Designing a minibinder against a PsbP C-terminal domain-containing protein

A phenylalanine on a target loop sits among side chains from three helices of the starting design, a 94-residue minibinder. The target is a PsbP C-terminal domain-containing protein from the PVC group. Every structure and outcome here is predicted by computation; none has been measured.

Target: MKYCVSTLAAAAVMLGGFASAEEPVQMKLGEGHIIFTVAPEFKKEVPANRIIEFEFSATGEDAEKSDGRMTAMGAGGSLEANVARWMAQFQQPDGSKTEDKAKVTKEQIAGQTVHTVDISGTYADGRPFGPKVQKEDYRMLAAIIMTEKYGNYFIKFYGPEDTIKKNEAAFKKTISSLEVK

Starting design: GIEEIYEELKEELKKVDDPKEIDAKMAKAMVKFIKEKGHDPGNIPDEKLDELMIEFLEEAKEKLGPAFLKAVGDIFETLPEAFLEYLKSEGLIQ

The two are predicted to dock like this:
Amino acid sequence: MKYCVSTLAAAAVMLGGFASAEEPVQMKLGEGHIIFTVAPEFKKEVPANRIIEFEFSATGEDAEKSDGRMTAMGAGGSLEANVARWMAQFQQPDGSKTEDKAKVTKEQIAGQTVHTVDISGTYADGRPFGPKVQKEDYRMLAAIIMTEKYGNYFIKFYGPEDTIKKNEAAFKKTISSLEVK
Amino acid sequence: GIEEIYEELKEELKKVDDPKEIDAKMAKAMVKFIKEKGHDPGNIPDEKLDELMIEFLEEAKEKLGPAFLKAVGDIFETLPEAFLEYLKSEGLIQ
Repeated sequence: MKYCVSTLAAAAVMLGGFASAEEPVQMKLGEGHIIFTVAPEFKKEVPANRIIEFEFSATGEDAEKSDGRMTAMGAGGSLEANVARWMAQFQQPDGSKTEDKAKVTKEQIAGQTVHTVDISGTYADGRPFGPKVQKEDYRMLAAIIMTEKYGNYFIKFYGPEDTIKKNEAAFKKTISSLEVK
Repeated sequence: GIEEIYEELKEELKKVDDPKEIDAKMAKAMVKFIKEKGHDPGNIPDEKLDELMIEFLEEAKEKLGPAFLKAVGDIFETLPEAFLEYLKSEGLIQ
């Protein structure tokens, strides 16, 4: 006797069939020489400016929390300087040093050196100039792609910790898809 | 003019590899850019300064090409700090 809402189900089927994805999204960096295949959890967004080459969002399970934000851009500087700067954006609620909690790993992917940085804590978020807003329970996963010929690139993925945790495998899959042509 | 700012910056970046020196060169060029746009670099609201910085960086990326990638890491974090330090050193802010 209990009947599902057939009108809502029919509308969902129509939208699902129309919105089916046919081709993976790629990030092409370094004038097309550096290529990532982006996992489907990441929805492509319009970058905030032209310094950011690509921008994506990813959702968590808690609709009231912010989406995770993933950006890709070319950048210079040393590994140590960049990691120190990212650690400085975080404070630990228990007062410990962020460098004692952060994890830095190194691997080779497609013949390139890739470092991954994993930082959690209270994140200082804000505009380039002006006051920062402290965001509790945030996490950043960042990949530093150090290429032999085409420069260095940062792929940063940050947001509420549970959003990053939900999409961590998708981020790692995206980074592992690196191709150099 | 504006084109001269980027040509000077490009040549200056060729001569340095130290991240702190690169930051200082970028900051100095940004101050010149802001002046050429008709603004007082020591007296700009934060929102307008963000806009001017983005405009400067977008043009620098295009004009400097590979030399722009030599600039320091997360430029949205490093350039604001270097800019304020430069202004202070020049007596343009307290």

Substitutions are always in the binder. The starting design is the first running best, and only an improvement replaces it.

1. Problem: What does Ile54→Ser do in helix 3? Solution: The modelled interaction gets weaker. Isoleucine rests against the target's Asn49, whereas serine finds no lasting partner. The small polar side chain probably covers this edge less well.

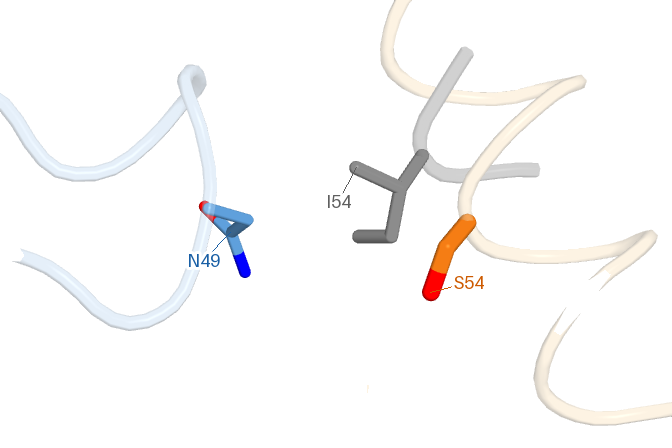
Ile54→Ser beside target Asn49, with the old side chain gray, the new one orange and target residues blue. Dashes in these pictures mark polar contacts in a single prediction; the text follows the consensus of the predictions, so the two can differ.

2. Problem: How does Leu49→Met fare, also in helix 3? Solution: Predicted binding holds level. Both side chains lie against the target's Phe129, suggesting that either hydrophobic shape suits the ring.

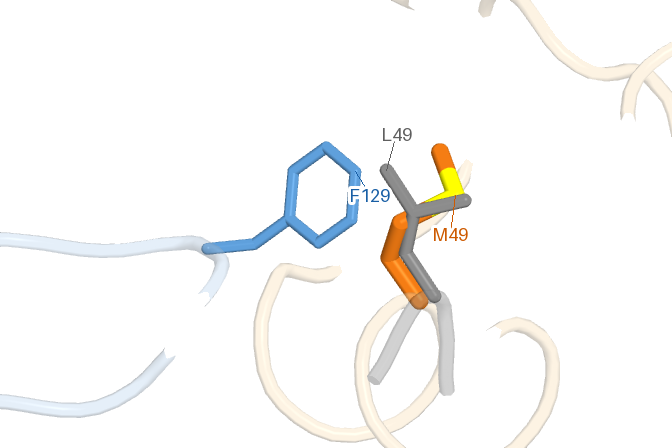
Leu49→Met beside target Phe129.

3. Problem: What follows from Gly73→Ser and Asp74→Glu in the loop after helix 4? Solution: The modelled interaction is about the same. Serine adds hydrogen bonds to the target's Asn82 and Arg85, while glutamate keeps aspartate's links to target Trp86 and Lys156. Extra contacts need not bring a gain.

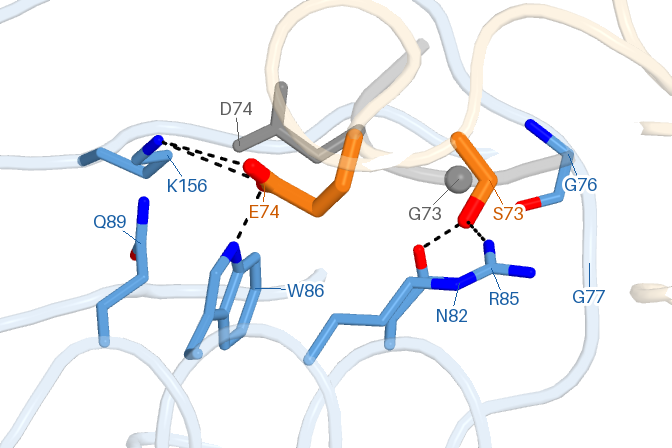
Gly73→Ser and Asp74→Glu near target Asn82, Arg85, Trp86 and Lys156.

4. Problem: What about Met30→Trp in helix 2 with Glu58→Tyr in helix 3? Solution: This is a poorer predicted binder. Tryptophan still meets target Phe129, but uncharged tyrosine gives up glutamate's salt bridge and backbone hydrogen bond to target Arg50, and the binder shifts. Lost charge pairing, added bulk or both could be responsible.

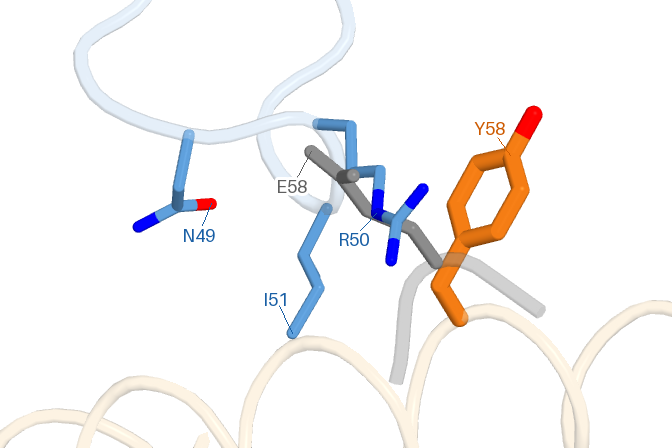
Glu58→Tyr near target Asn49, Arg50 and Ile51.

5. Problem: What happens with Lys61→His in helix 3 and Gly73→Ile in the loop? Solution: Predicted binding hardly moves. Histidine stays against target Ile51 but loses lysine's hydrogen bond to the Arg50 backbone. Isoleucine reaches the target's Ala75, Asn82, Trp86 and Phe154, so gains and losses may cancel.

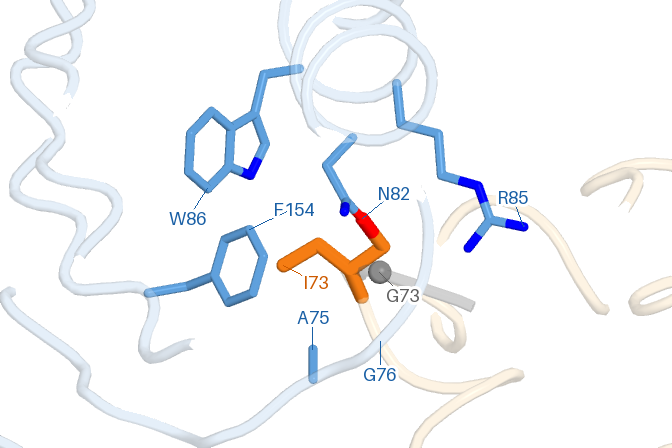
Gly73→Ile among target Ala75, Asn82, Trp86 and Phe154.

6. Problem: How does the loop respond to Val72→Asn with Gly73→Ser? Solution: The modelled interaction gets stronger, and this becomes the running best. Asparagine, like valine, only brushes the target. Where glycine made glancing contact, serine hydrogen-bonds to target Asn82 and leans on Phe154. Serine also appeared in step 3 without a gain, so the combination may matter.

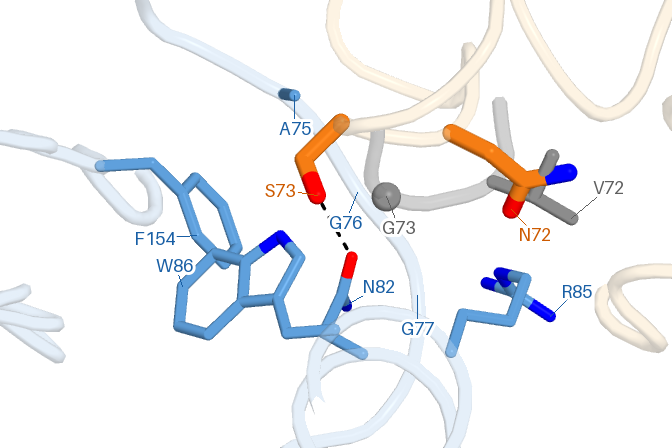
Val72→Asn and Gly73→Ser near target Gly76, Asn82, Arg85 and Phe154.

7. Problem: What comes of Met30→Leu together with Phe68→Met in helix 4? Solution: The design is a comparable predicted binder. Leucine loses methionine's hold on target Phe129, and the new methionine merely grazes target Ile51, where phenylalanine sat firmly. Both contacts appear to have some slack.

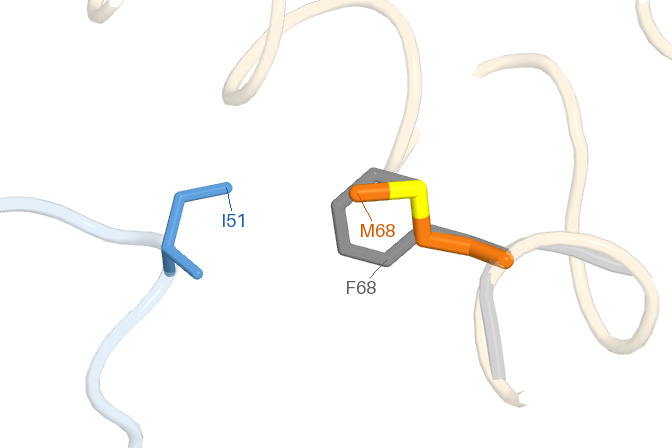
Phe68→Met beside target Ile51.

8. Problem: What does Asp46→Glu do in helix 3? Solution: The modelled interaction is essentially unchanged. Both acids touch target Phe129, and the extra methylene finds no new partner.

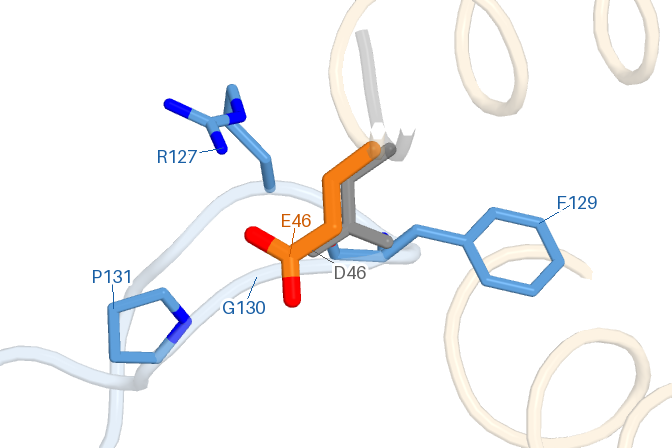
Asp46→Glu near target Arg127, Phe129 and Gly130.

9. Problem: How do Leu69→Ala in helix 4 and Phe76→Asn in helix 5 fare? Solution: Predicted binding weakens. Alanine keeps the backbone hydrogen bond to target Gly76 but loses leucine's contact with target Gly74. Asparagine lets go of target Asn49 and Ile51, which phenylalanine covered. Reduced hydrophobic contact at either position is a likely cause.

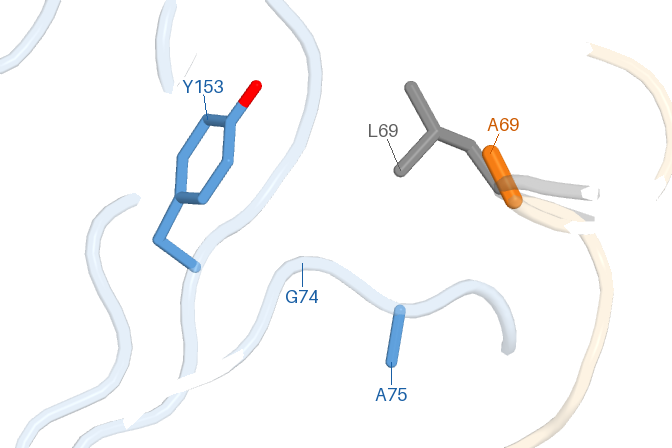
Leu69→Ala near target Gly74, Ala75 and Tyr153.

10. Problem: What results from Ala67→Ile in helix 4 with Asp74→Glu? Solution: A better predicted binder emerges and becomes the running best. Neither residue at 67 engages the target steadily. Aspartate at this stage pairs with target Arg85, while the longer glutamate forms a salt bridge to Lys156 and hydrogen bonds to Trp86 and Gln89. That reach may help, but glutamate brought no gain in step 3, and isoleucine could act through the binder's fold.

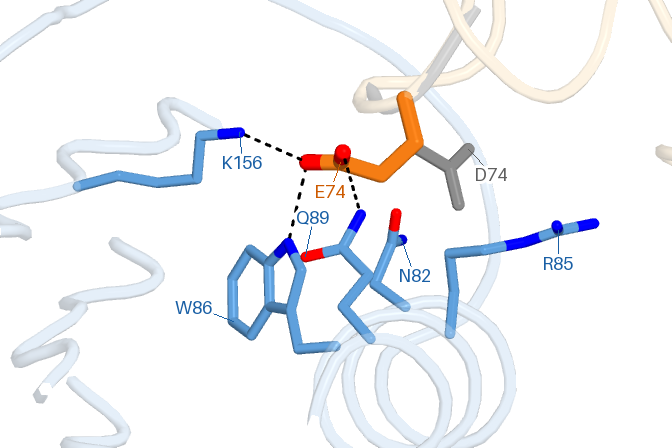
Asp74→Glu among target Arg85, Trp86, Gln89 and Lys156.

11. Problem: What does Phe76→Trp do on its own? Solution: The modelled interaction gets stronger, giving a new running best. Tryptophan keeps phenylalanine's contacts with target Asn49, Ile51 and Ile52 and extends to Met73 and Pro128. The larger ring seems to fill this mostly hydrophobic patch better.

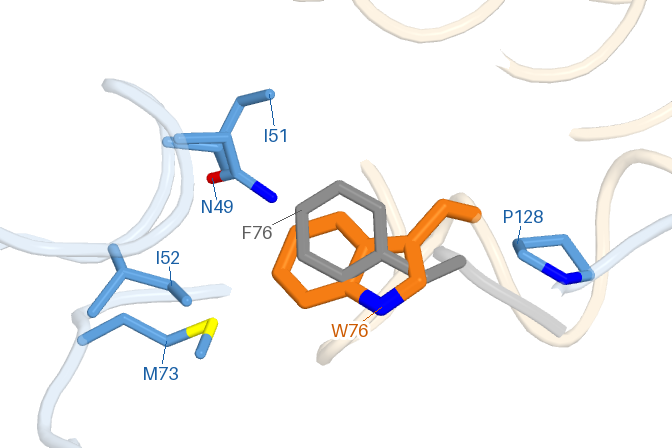
Phe76→Trp among target Asn49, Ile51, Ile52, Met73 and Pro128.

12. Problem: What follows from Glu58→Asp with Trp76→Thr? Solution: The design is a poorer predicted binder. The shorter aspartate keeps the hydrogen bond to the target's Arg50 backbone but loses the salt bridge. Threonine only skims target Asn49 and Pro128, vacating most of tryptophan's patch. Either loss could contribute.

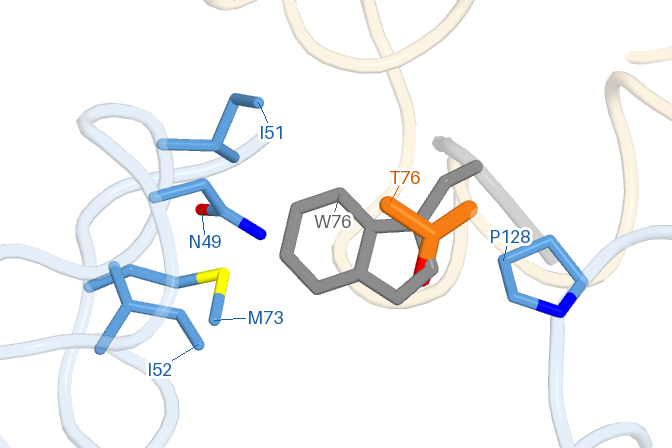
Trp76→Thr near target Asn49, Ile51, Ile52, Met73 and Pro128.

13. Problem: How do Ile54→Gln and Glu62→Val fare in helix 3? Solution: The modelled interaction gets much weaker. Glutamine actually meets target Asn49 more fully than isoleucine now does, and valine loses only a faint contact with target Arg50. Binder Ser73 loses its backbone bonds to target Gly76 and Arg85, but the contacts do not clearly explain so large a drop.

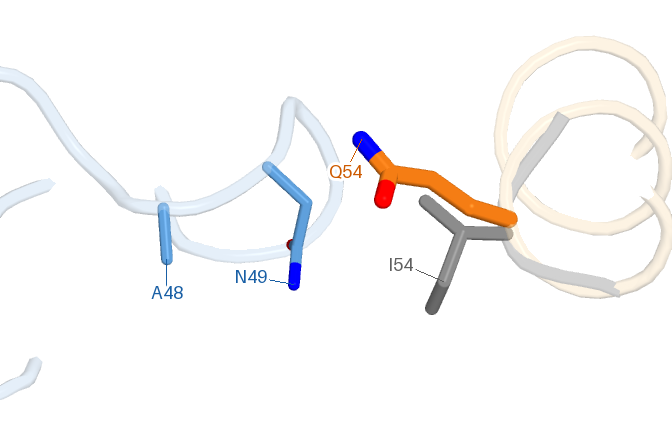
Ile54→Gln beside target Ala48 and Asn49.

14. Problem: What happens with Asp46→Leu and Ser73→Pro? Solution: Predicted binding falls sharply. Leucine touches target Phe129 as aspartate did. Proline lies against target Met73, Gly74 and Ala75, but the backbone bonds from binder residues 69, 71 and 73 to target Gly76 disappear. Proline's rigid ring and missing amide hydrogen plausibly disrupt the loop, though leucine may share the blame.

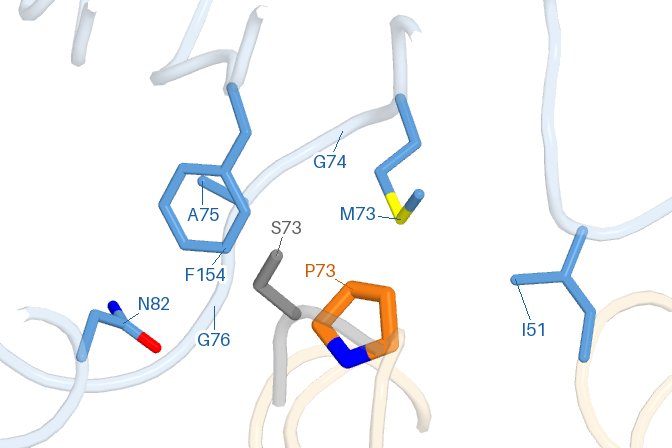
Ser73→Pro near target Met73, Gly74, Ala75 and Gly76.

15. Problem: What does Met53→Arg do in helix 3? Solution: The result is a far poorer predicted binder. Arginine still contacts target Pro128 and Phe129, but binder Met30 loses that ring and binder Asp50 loses its hydrogen bond to the Phe129 backbone. A charged group probably unsettles this hydrophobic cluster.

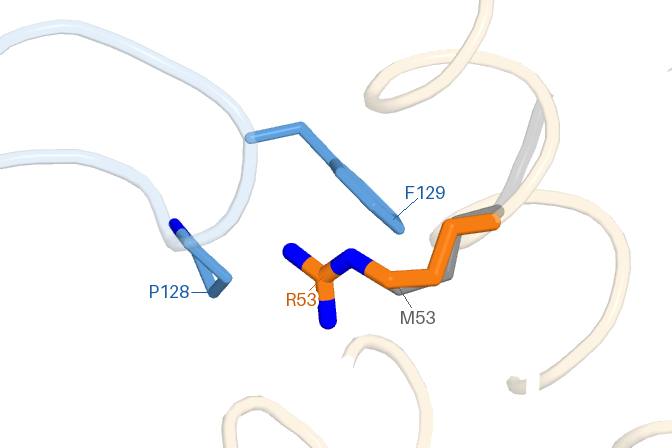
Met53→Arg beside target Pro128 and Phe129.

16. Problem: What comes of Leu49→Val with Trp76→Phe? Solution: The modelled interaction gets much weaker. Valine still touches target Phe129, while phenylalanine gives up target Ile52 and Met73. Undoing step 11 should cost something, and the size of the drop suggests that the shorter, branched valine costs something too.

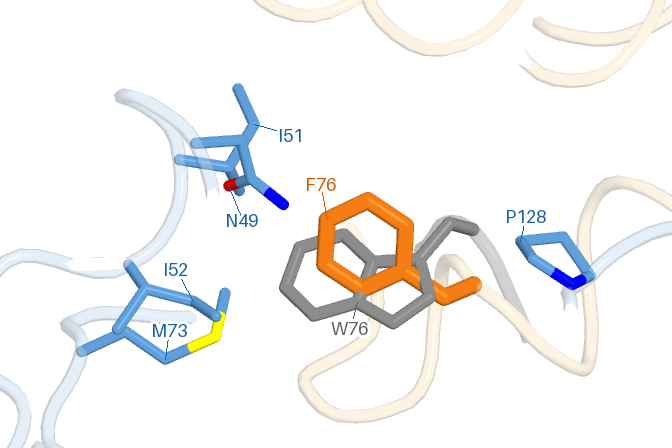
Trp76→Phe among target Asn49, Ile51, Ile52, Met73 and Pro128.

17. Problem: How does Phe83→Tyr fare in helix 5? Solution: Predicted binding becomes far weaker. Both rings meet target Phe129, although binder Ser73 again loses its backbone bonds. The added hydroxyl may fit badly in nonpolar surroundings; the contacts alone do not establish why.

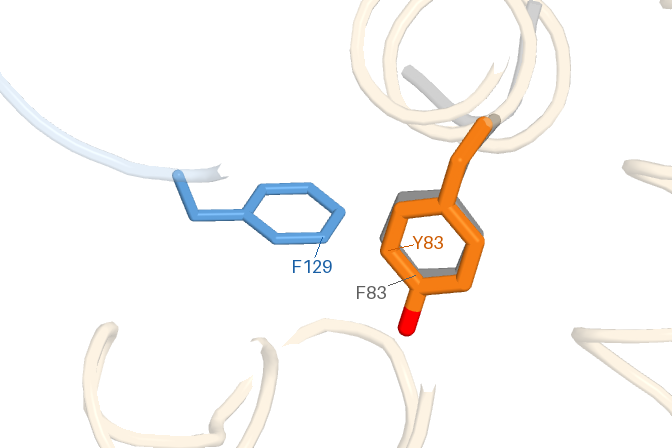
Phe83→Tyr beside target Phe129.

The overall best is the design from step 11, carrying Ala67→Ile, Val72→Asn, Gly73→Ser, Asp74→Glu and Phe76→Trp. It is a far better predicted binder than the start, and its interface is modelled with confidence.

Final design: GIEEIYEELKEELKKVDDPKEIDAKMAKAMVKFIKEKGHDPGNIPDEKLDELMIEFLEEAKEKLGPIFLKANSEIWETLPEAFLEYLKSEGLIQ

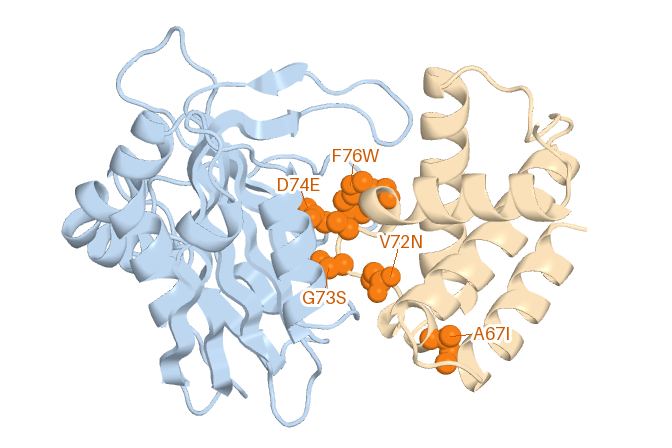
The final complex, with the target pale blue, the binder pale orange and side chains that differ from the start as orange spheres.

So what does this target want? Around its Phe129, the predictions favor a hydrophobic cluster that includes binder Met53, Pro80, Phe83 and leucine or methionine at 49, with Asp50 pairing with target Arg127. They favor tryptophan at binder position 76, spanning the target's Ile51, Ile52, Met73 and Pro128.

The favored design also has Glu58 paired with target Arg50, and Glu74 reaching target Arg85, Trp86 and Lys156. Its Asn72 and Ser73 sit in a stretch that bonds backbone to backbone with target Gly76. These residues were tested in pairs, so their separate worth is uncertain.

The predictions disfavor arginine at binder position 53, serine at 54 and tyrosine at 83. On the evidence of paired substitutions, they also argue against small polar residues at 76, proline at 73, valine at 49 and losing the salt bridge at 58.